# Shaping a nanobody against the toxin RelE1

A tyrosine that directly follows a proline is the landmark of a helical surface on the bacterial toxin RelE1, the target of this nanobody. All structures and outcomes here are computed, so statements about binding describe the quality of a modelled interface and rest on no experiment.

Target sequence: MRINWSPEARSDLREMVIYLSDKNPYAAEALYERIETAATELTDNPYIGRPGRVPGTRELVITNTSYILPYQISQDRIEILRIYHGARKWPEQFD

Starting nanobody: EVQLVESGGRLVRTGGSLRLSCAASGSTSGTSLLGWFRQAPGKEREVVALIILRLDIPWHADFVKGRFTISRDNAKNTVYLQMNSLKPEDTAVYYCAAIYVLEGYEYWGQGTQVTVSS

Modelled complex:
């Protein structure tokens, strides 16, 4: 199963890393690597995330963080849609 | 293994500018951070600037913001440190480092001396 990051998810990742690196570049890099590793896990276990708040999606909670990855499963592909911090308002659908 | 070779360190006057280069060779796969540290005599080594390699995001320590700029040339596998408005307290040996954050280890160059005179 393949993994793909939407353009929006790539932008979210960059913005998160920029924000965190200003305080601690080691911690920002460690979080980035944890997120990539967790997302890669979906290729072996697509349904480990919980059912998502947006219909047709699932959510992967990144352990010991407030970050959540909404994603979709289609054919032999995992699409990472966004990277959200905890309590952020969620859209009714992802574009 | 990665090999790091710094160059460009020299004597400059206060207020002057200098550009350091670090050429990386060997197996660089998996490197998390690449950048510059410095160590003045009798002081601990301190981080100056880093690049988060996979996202090409630069970071600068507060004491050099606005004066130093880290950059990278992917084609040449080289990282640079542009140093402007140099002060005597910038006098140190500058080291290039390749850091593997999750693996917990680092590779270091041999250093290049920067001396800032009044």
């Amino acid at each position: 199963m393949r993994i793909n990051w939407s353009p929006e998810a790539r932008s979210d990742l960059r913005e998160m890393v920029i924000y965190l690196s200003d305080k601690n570049p080691y911690a920002a890099e460690a979080l980035y690597e944890r997120i990539e590793t967790a997302a890669t896990e979906l290729t072996d276990n697509p349904y480990i995330g919980r059912p998502g708040r947006v219909p047709g999606t699932r959510e992967l909670v990144i352990t010991n963080t407030s970050y959540i990855l909404p994603y979709q499963i289609s054919q032999d592909r995992i699409e990472i849609l966004r990277i959200y911090h905890g309590a952020r308002k969620w859209p009714e659908q992802f574009d | 293994e990665v090999q790091l070779v710094e160059s460009g360190g020299r004597l400059v006057r206060t207020g002057g500018s200098l550009r350091l280069s670090c050429a990386a060779s060997g197996s660089t796969s998996g490197t998390s951070l690449l950048g510059w540290f410095r160590q003045a005599p009798g002081k601990e080594r301190e981080v100056v600037a880093l690049i988060i390699l996979r996202l090409d995001i630069p970071w600068h320590a507060d004491f050099v913001k606005g004066r130093f700029t880290i950059s990278r040339d992917n084609a040449k596998n080289t990282v640079y440190l542009q140093m402007n408005s140099l002060k005597p307290e910038d006098t140190a040996v500058y080291y290039c480092a390749a850091i593997y954050v999750l693996e917990g280890y680092e590779y270091w160059g041999q250093g290049t001396q920067v001396t800032v005179s009044s």

Residues are numbered sequentially along each chain, not by an antibody scheme. In the starting model, the nanobody's CDR2 loop reaches from the target's Arg14, Val17 and Ile18 across to its Pro25 and Tyr32, while CDR1 and CDR3 meet the target around Tyr26, Glu29 and Glu33. Each trial mutates the best design so far, called the baseline, and is compared with it. Mutations always refer to the nanobody.

## CDR2 and its neighbours

Trial 1. What does I57D do in CDR2?

Result: The variant is predicted to bind much more weakly. The binder's Ile57 lies against the target's Arg14, Val17 and Ile18, and with aspartate there is no reliable model of the complex. Although an arginine is nearby, the cost of placing a charge against valine and isoleucine probably dominates. Ile57 stays.

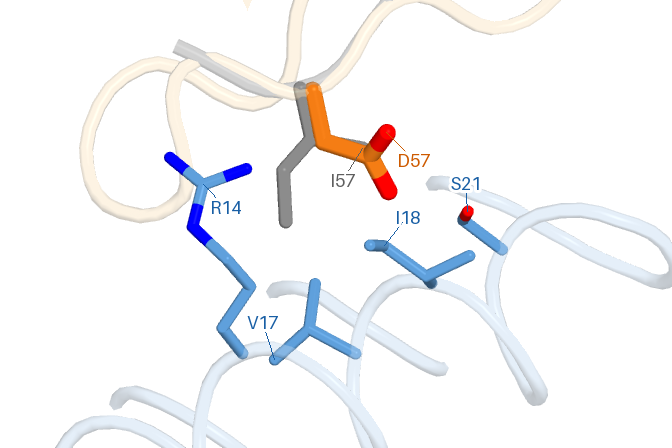
I57D overlaid on the earlier pose near target Arg14, Val17, Ile18 and Ser21, with the old side chain gray, the new one orange and target residues blue. Throughout, dashed lines are the polar contacts of just the one model drawn; some don't hold up in repeat predictions, and the text doesn't count them.

Trial 2. How does the CDR2 pair I52F+L55K fare?

Result: Predicted binding is greatly reduced, and the baseline stands. The binder's Ile52 and Leu55 both touch target Val17, and Leu55 also meets target Tyr32 and makes a backbone hydrogen bond to target Arg14. The variant cannot be placed with confidence. Lysine may suit this nonpolar patch poorly, but the trial does not separate the mutations.

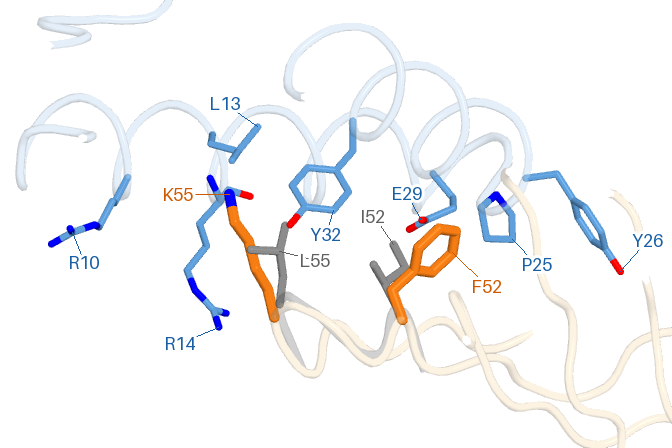
I52F+L55K overlaid on the earlier pose, with target residues including Arg14, Pro25 and Tyr32.

Trial 3. What follows from R54I+W59N, also in CDR2?

Result: This design is expected to bind far more weakly and is dropped. The binder's Arg54 rests on target Tyr32 and forms salt bridges with target Glu33 and Glu36. Its Trp59 covers target Asp22 and Pro25 and hydrogen-bonds to the backbone of target Ser21. Losing a charge and a broad ring together leaves no trustworthy pose, and either loss could be responsible.

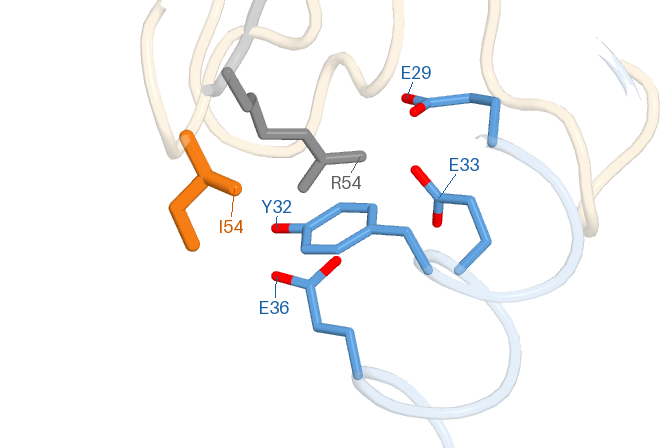
R54I beside target Glu29, Tyr32, Glu33 and Glu36.

Trial 4. What happens with L33I+I57W, spanning CDR1 and CDR2?

Result: Predicted binding is sharply reduced, so neither mutation is kept. The binder's Leu33 contacts target Tyr26 and Glu29, while its Ile57 sits by target Val17. The variant has no dependable placement. Both replacements are hydrophobic, which suggests a problem of shape, whether from isoleucine's earlier branch or tryptophan's bulk.

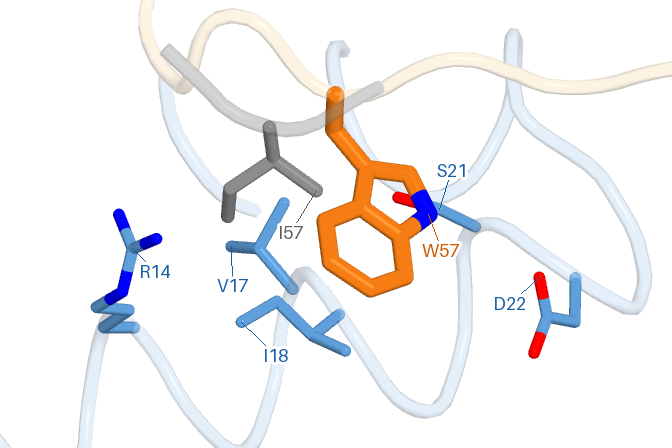
I57W among target Arg14, Val17, Ile18, Ser21 and Asp22.

Trial 5. What is the effect of W59Q alone?

Result: The nanobody is predicted to bind more weakly, and it keeps Trp59. Glutamine touches and hydrogen-bonds to target Ser21, but gives up the ring's contacts with target Asp22 and Pro25. Further away, binder Ser32 loses its hydrogen bond to target Glu33, and binder Leu33 leaves target Glu29. A hydrogen bond apparently cannot replace the flat surface of tryptophan.

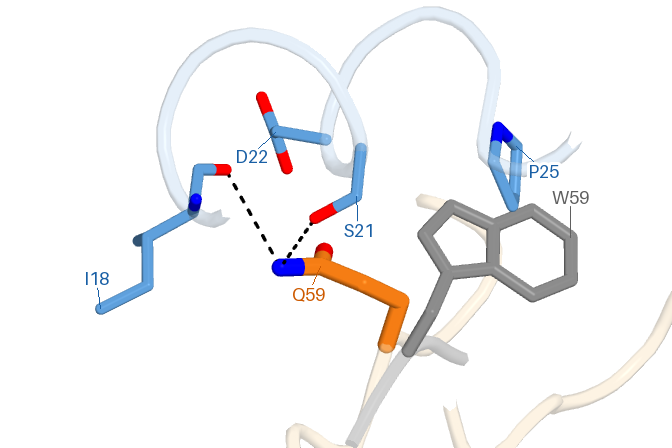
W59Q with target Ile18, Ser21, Asp22 and Pro25.

Trial 6. What about L50Y+W59V, at opposite ends of CDR2?

Result: Modelled binding is much reduced, leaving the baseline in place. The binder's Leu50 and Trp59 both lean on target Pro25, and the variant finds no convincing pose. Enlarging one side chain while shrinking the other may spoil the fit around the proline, though the share of each is unknown.

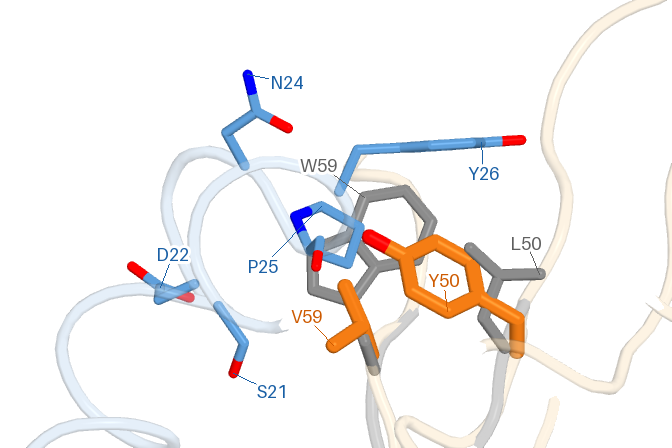
L50Y+W59V superimposed on the earlier pose, near target Ser21, Asp22, Pro25 and Tyr26.

## The acidic edge around target Glu33

Trial 7. How does L102R in CDR3 affect the design?

Result: Predicted binding is essentially unchanged. The binder's Leu102 touches target Glu33, whereas arginine hydrogen-bonds to target Thr37. Meanwhile, binder Arg54 loses its salt bridge to target Glu33, so gain and loss may cancel. The baseline retains leucine.

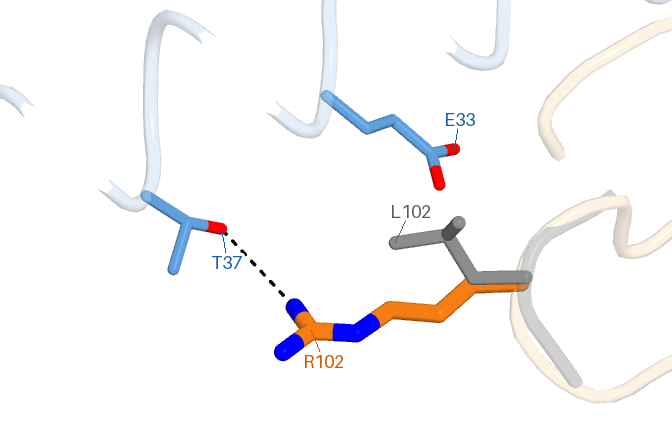
L102R next to target Glu33 and Thr37.

Trial 8. What does R54K, an exchange of positive residues in CDR2, do?

Result: The variant is predicted to bind more tightly and becomes the baseline. Lysine keeps the contact with target Tyr32 but lacks arginine's salt bridges to target Glu33 and Glu36, so the contacts do not explain the gain. In general, exposed salt bridges can be worth little because water competes for the charges.

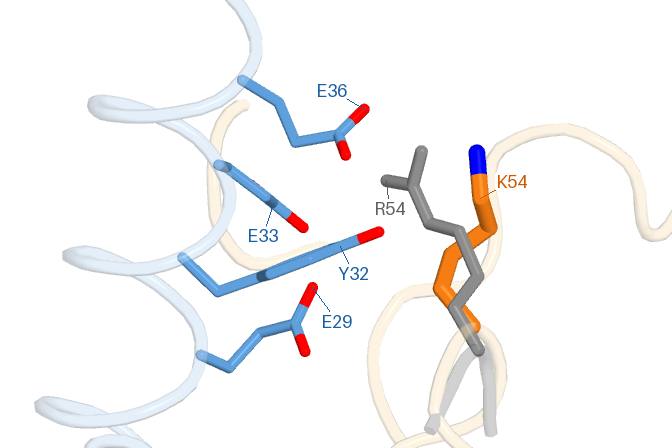
R54K facing target Glu29, Tyr32, Glu33 and Glu36.

## CDR1 and CDR3 around target Tyr26

Trial 9. What comes of L33W+I99W?

Result: Predicted binding is severely reduced, and the pair is discarded. The binder's Leu33 in CDR1 and Ile99 in CDR3 both touch target Tyr26. With tryptophans there, the complex cannot be modelled confidently. Aromatic rings can pair well with tyrosine, but one or both of these may be too large for the space.

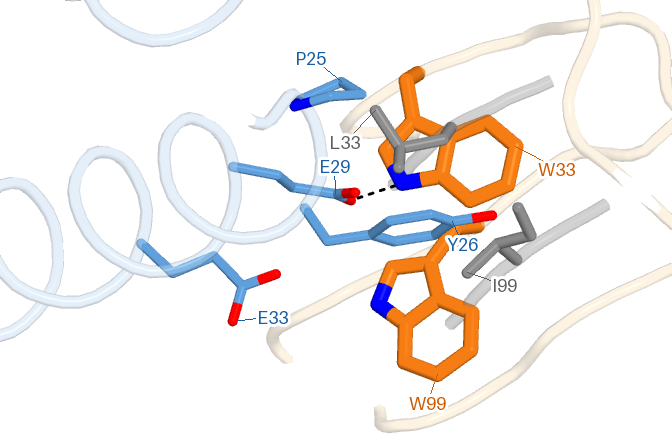
L33W+I99W around target Pro25, Tyr26, Glu29 and Glu33.

Trial 10. How does L33M+E106H, in the same loops, compare?

Result: Predicted binding is improved, and both mutations join K54 in the baseline. The binder's Met33 keeps leucine's contacts with target Tyr26 and Glu29 and also reaches target Pro25. Binder Glu106 has no steady partner on the target, but histidine lies against the tyrosine and hydrogen-bonds to it. Elsewhere, binder Ile52 slips away from target Val17. Methionine's flexibility and histidine's polar ring could each help, and neither is tested alone.

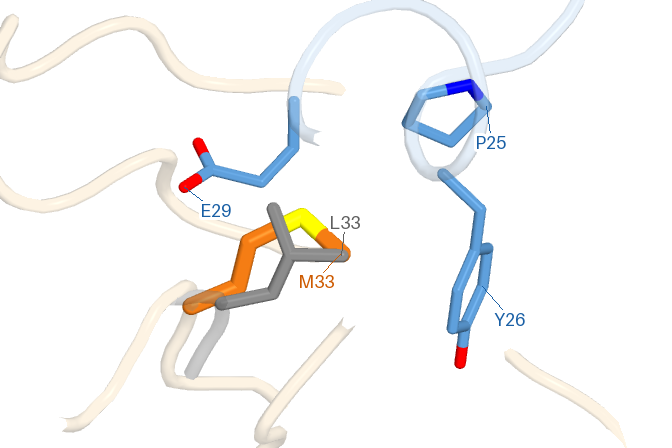
L33M alongside target Pro25, Tyr26 and Glu29.

## The patch at target Val17 and Tyr32

Trial 11. What does L55V change in CDR2?

Result: This variant is predicted to bind more weakly, so the binder keeps Leu55. Valine preserves the backbone hydrogen bond to target Arg14 and still touches target Val17 and Tyr32. The shorter side chain may fill the space less well, but the contacts themselves show no cause.

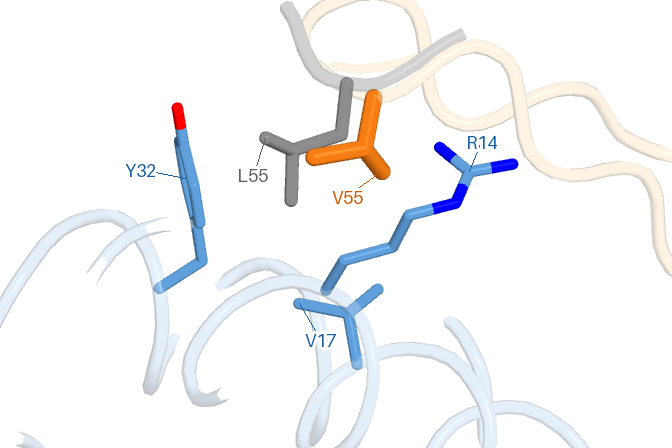
L55V with target Arg14, Val17 and Tyr32.

Trial 12. What happens when L55N+I99V alters CDR2 and CDR3 together?

Result: The design is expected to bind much more weakly and is set aside. Its pose is too uncertain to show new contacts. Asparagine brings a polar amide to where leucine meets target Val17 and Tyr32, while valine trims the side chain touching target Tyr26. Chemistry points to the asparagine, without this pair proving it.

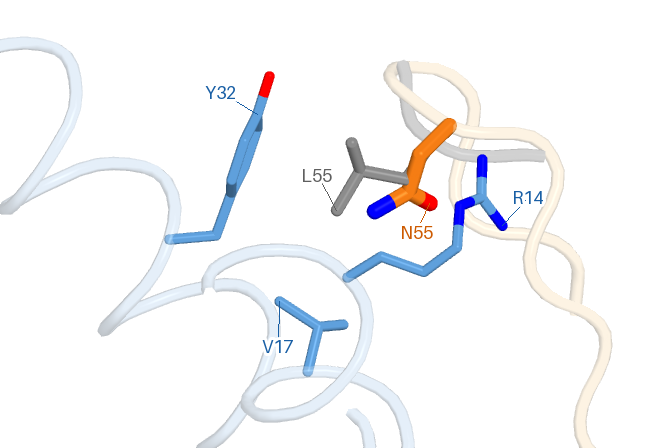
L55N laid over the earlier pose, beside target Arg14, Val17 and Tyr32.

Trial 13. How does L55H fare on its own?

Result: Predicted binding is greatly reduced, and leucine again stays. Histidine retains the backbone hydrogen bond to target Arg14, touches target Val17 and Tyr32, and adds target Leu13. Binder Ile52 and Trp59 gain contact with target Val17 and Asp22 respectively, while binder Ile57 loses target Arg14. These shifts hardly explain so large a drop. A plausible inference is that a polar ring is costly to bury here, however much it touches.

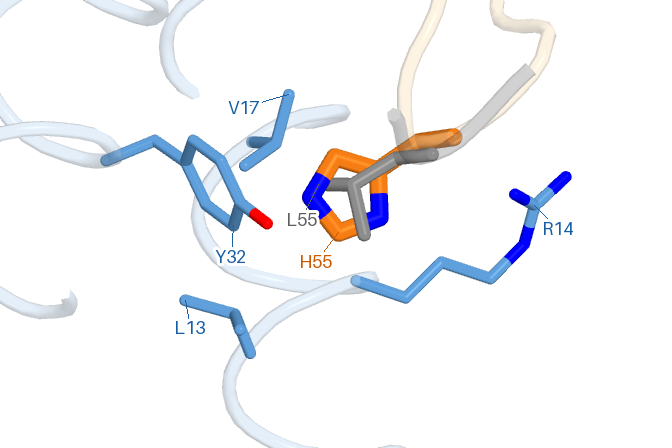
L55H among target Leu13, Arg14, Val17 and Tyr32.

## The centre, from target Pro25 to Glu29

Trial 14. What is the effect of M33W+K54L, in CDR1 and CDR2?

Result: The nanobody is predicted to bind far more weakly, and the baseline holds. The binder's Met33 fits against target Pro25, Tyr26 and Glu29, and its Lys54 against target Tyr32. The variant yields no reliable arrangement. Tryptophan may crowd the site, as suspected in trial 9, or the loss of a positive charge near the target's glutamates may matter.

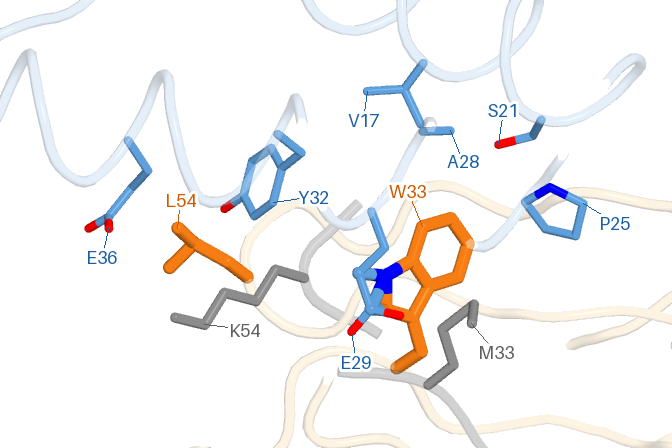
M33W+K54L with target residues including Pro25, Glu29, Tyr32 and Glu36.

Trial 15. What does I99V do by itself in CDR3?

Result: Predicted binding stays about the same, and the mutation is not adopted. Valine touches target Tyr26 as isoleucine does, and binder Leu50 now reaches that ring too. This tolerance suggests that L55N is the main cause of the loss in trial 12.

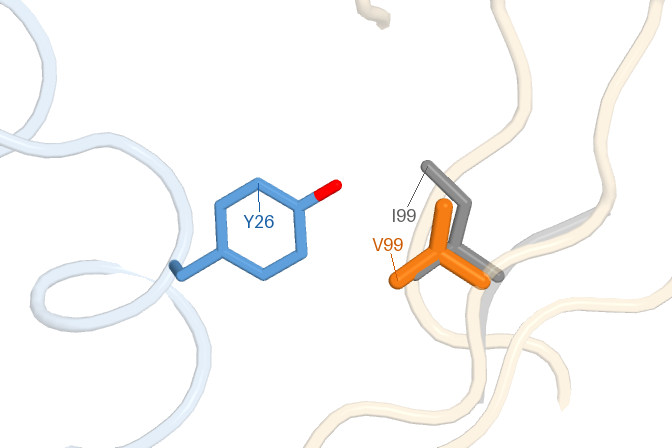
I99V beside target Tyr26.

Trial 16. What follows from S32N+L50F, in CDR1 and CDR2?

Result: Modelled binding is reduced, so neither mutation carries forward. The binder's Ser32 touches target Glu29 and hydrogen-bonds to target Glu33; asparagine does the same and adds a hydrogen bond to Glu29. Phenylalanine, like leucine, rests on target Pro25. Binder Lys54 gains a salt bridge to target Glu33, while binder Met33 loses the proline. The contacts give no clear reason for the decline, a reminder that extra polar bonds need not help.

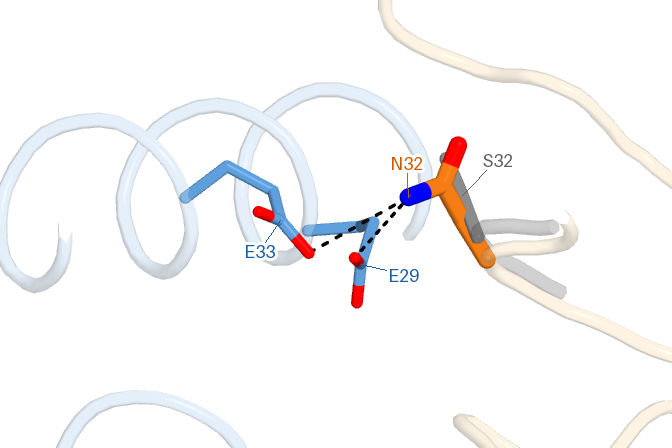
S32N near target Glu29 and Glu33.

Trial 17. What does I52F do by itself in CDR2?

Result: The variant is predicted to bind more tightly and becomes the baseline. The binder's Ile52 only grazes target Val17, Ser21, Pro25 and Glu29. Phenylalanine settles against all of them and target Ala28, although binder Met33 loses contact with the proline. The ring seems to fill a hollow that isoleucine leaves partly empty. This points to L55K as the likelier problem in trial 2, though that baseline is different.

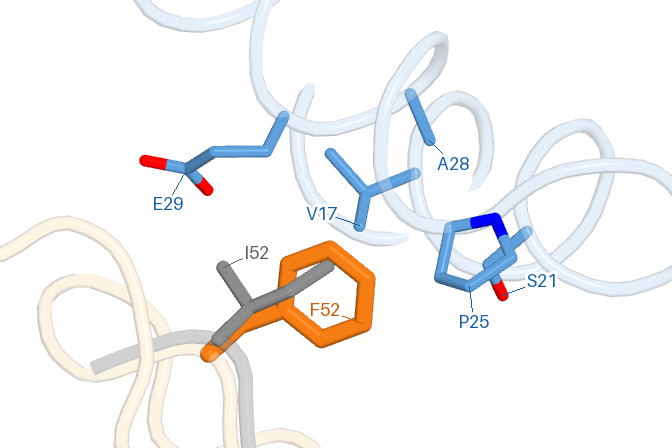
I52F among target Val17, Ser21, Pro25, Ala28 and Glu29.

Trial 18. How does I99V behave with binder Phe52 in place?

Result: Predicted binding is practically unchanged, and the baseline keeps isoleucine. Either side chain contacts target Tyr26, so isoleucine's extra carbon appears to contribute little.

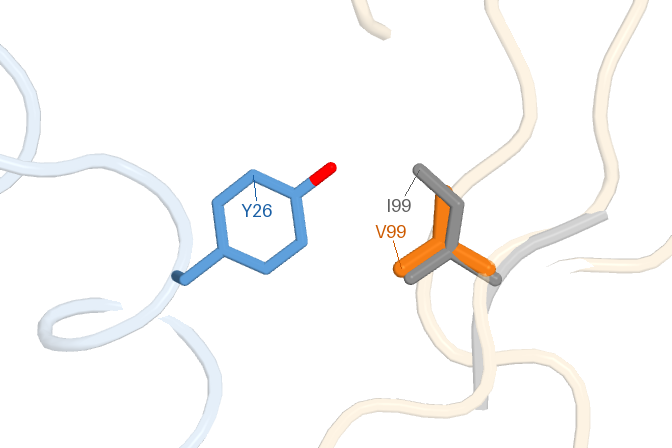
I99V and target Tyr26 in close-up.

## The whole interface

The best design is the one from trial 17, carrying L33M+I52F+R54K+E106H. It is predicted to bind much more tightly than the starting nanobody, and its interface is modelled with confidence.

Final nanobody: EVQLVESGGRLVRTGGSLRLSCAASGSTSGTSMLGWFRQAPGKEREVVALIFLKLDIPWHADFVKGRFTISRDNAKNTVYLQMNSLKPEDTAVYYCAAIYVLEGYHYWGQGTQVTVSS

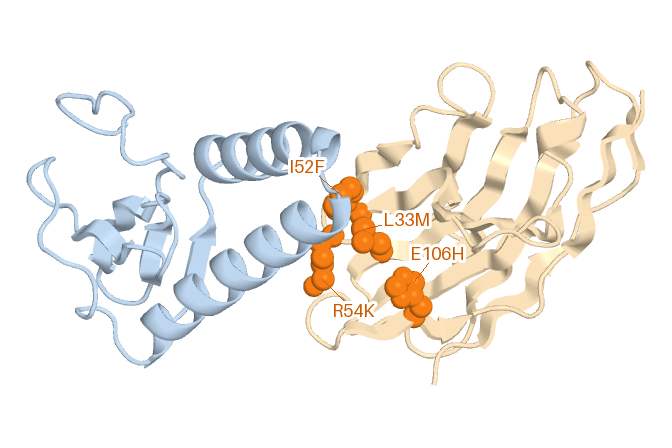
The final complex, with the target pale blue, the binder pale orange and the side chains that differ from the start as orange spheres.

What does RelE1 want from a binder?

The predictions favor a closely fitted, hydrophobic CDR2. An aromatic ring at binder position 52 fills the space between target Val17, Pro25 and Ala28. Leucine is the best residue tried at 55, against target Val17 and Tyr32, and isoleucine at 57 covers target Val17 and Ile18. Binder Leu50 and Trp59 flank target Pro25, with the tryptophan also hydrogen-bonding to the target's backbone.

Around target Tyr26, the models favor flexible methionine at binder position 33 together with histidine at 106, while isoleucine and valine serve about equally at 99. Binder Val101 also touches this ring but is untested. Toward the acidic edge, lysine is preferred to arginine at 54, serine at 32 supplies a hydrogen bond to target Glu33, and position 102 accepts leucine or arginine.

The predictions argue against a negative charge at binder position 57, polar or shorter side chains at 55, and removal of the ring at 59. Tryptophan at 33, 57 or 99 and aromatic residues at 50 also look unfavorable, though that evidence comes only from paired mutations. On this surface, they favor well-matched shape and nonpolar contact over simply adding hydrogen bonds or salt bridges.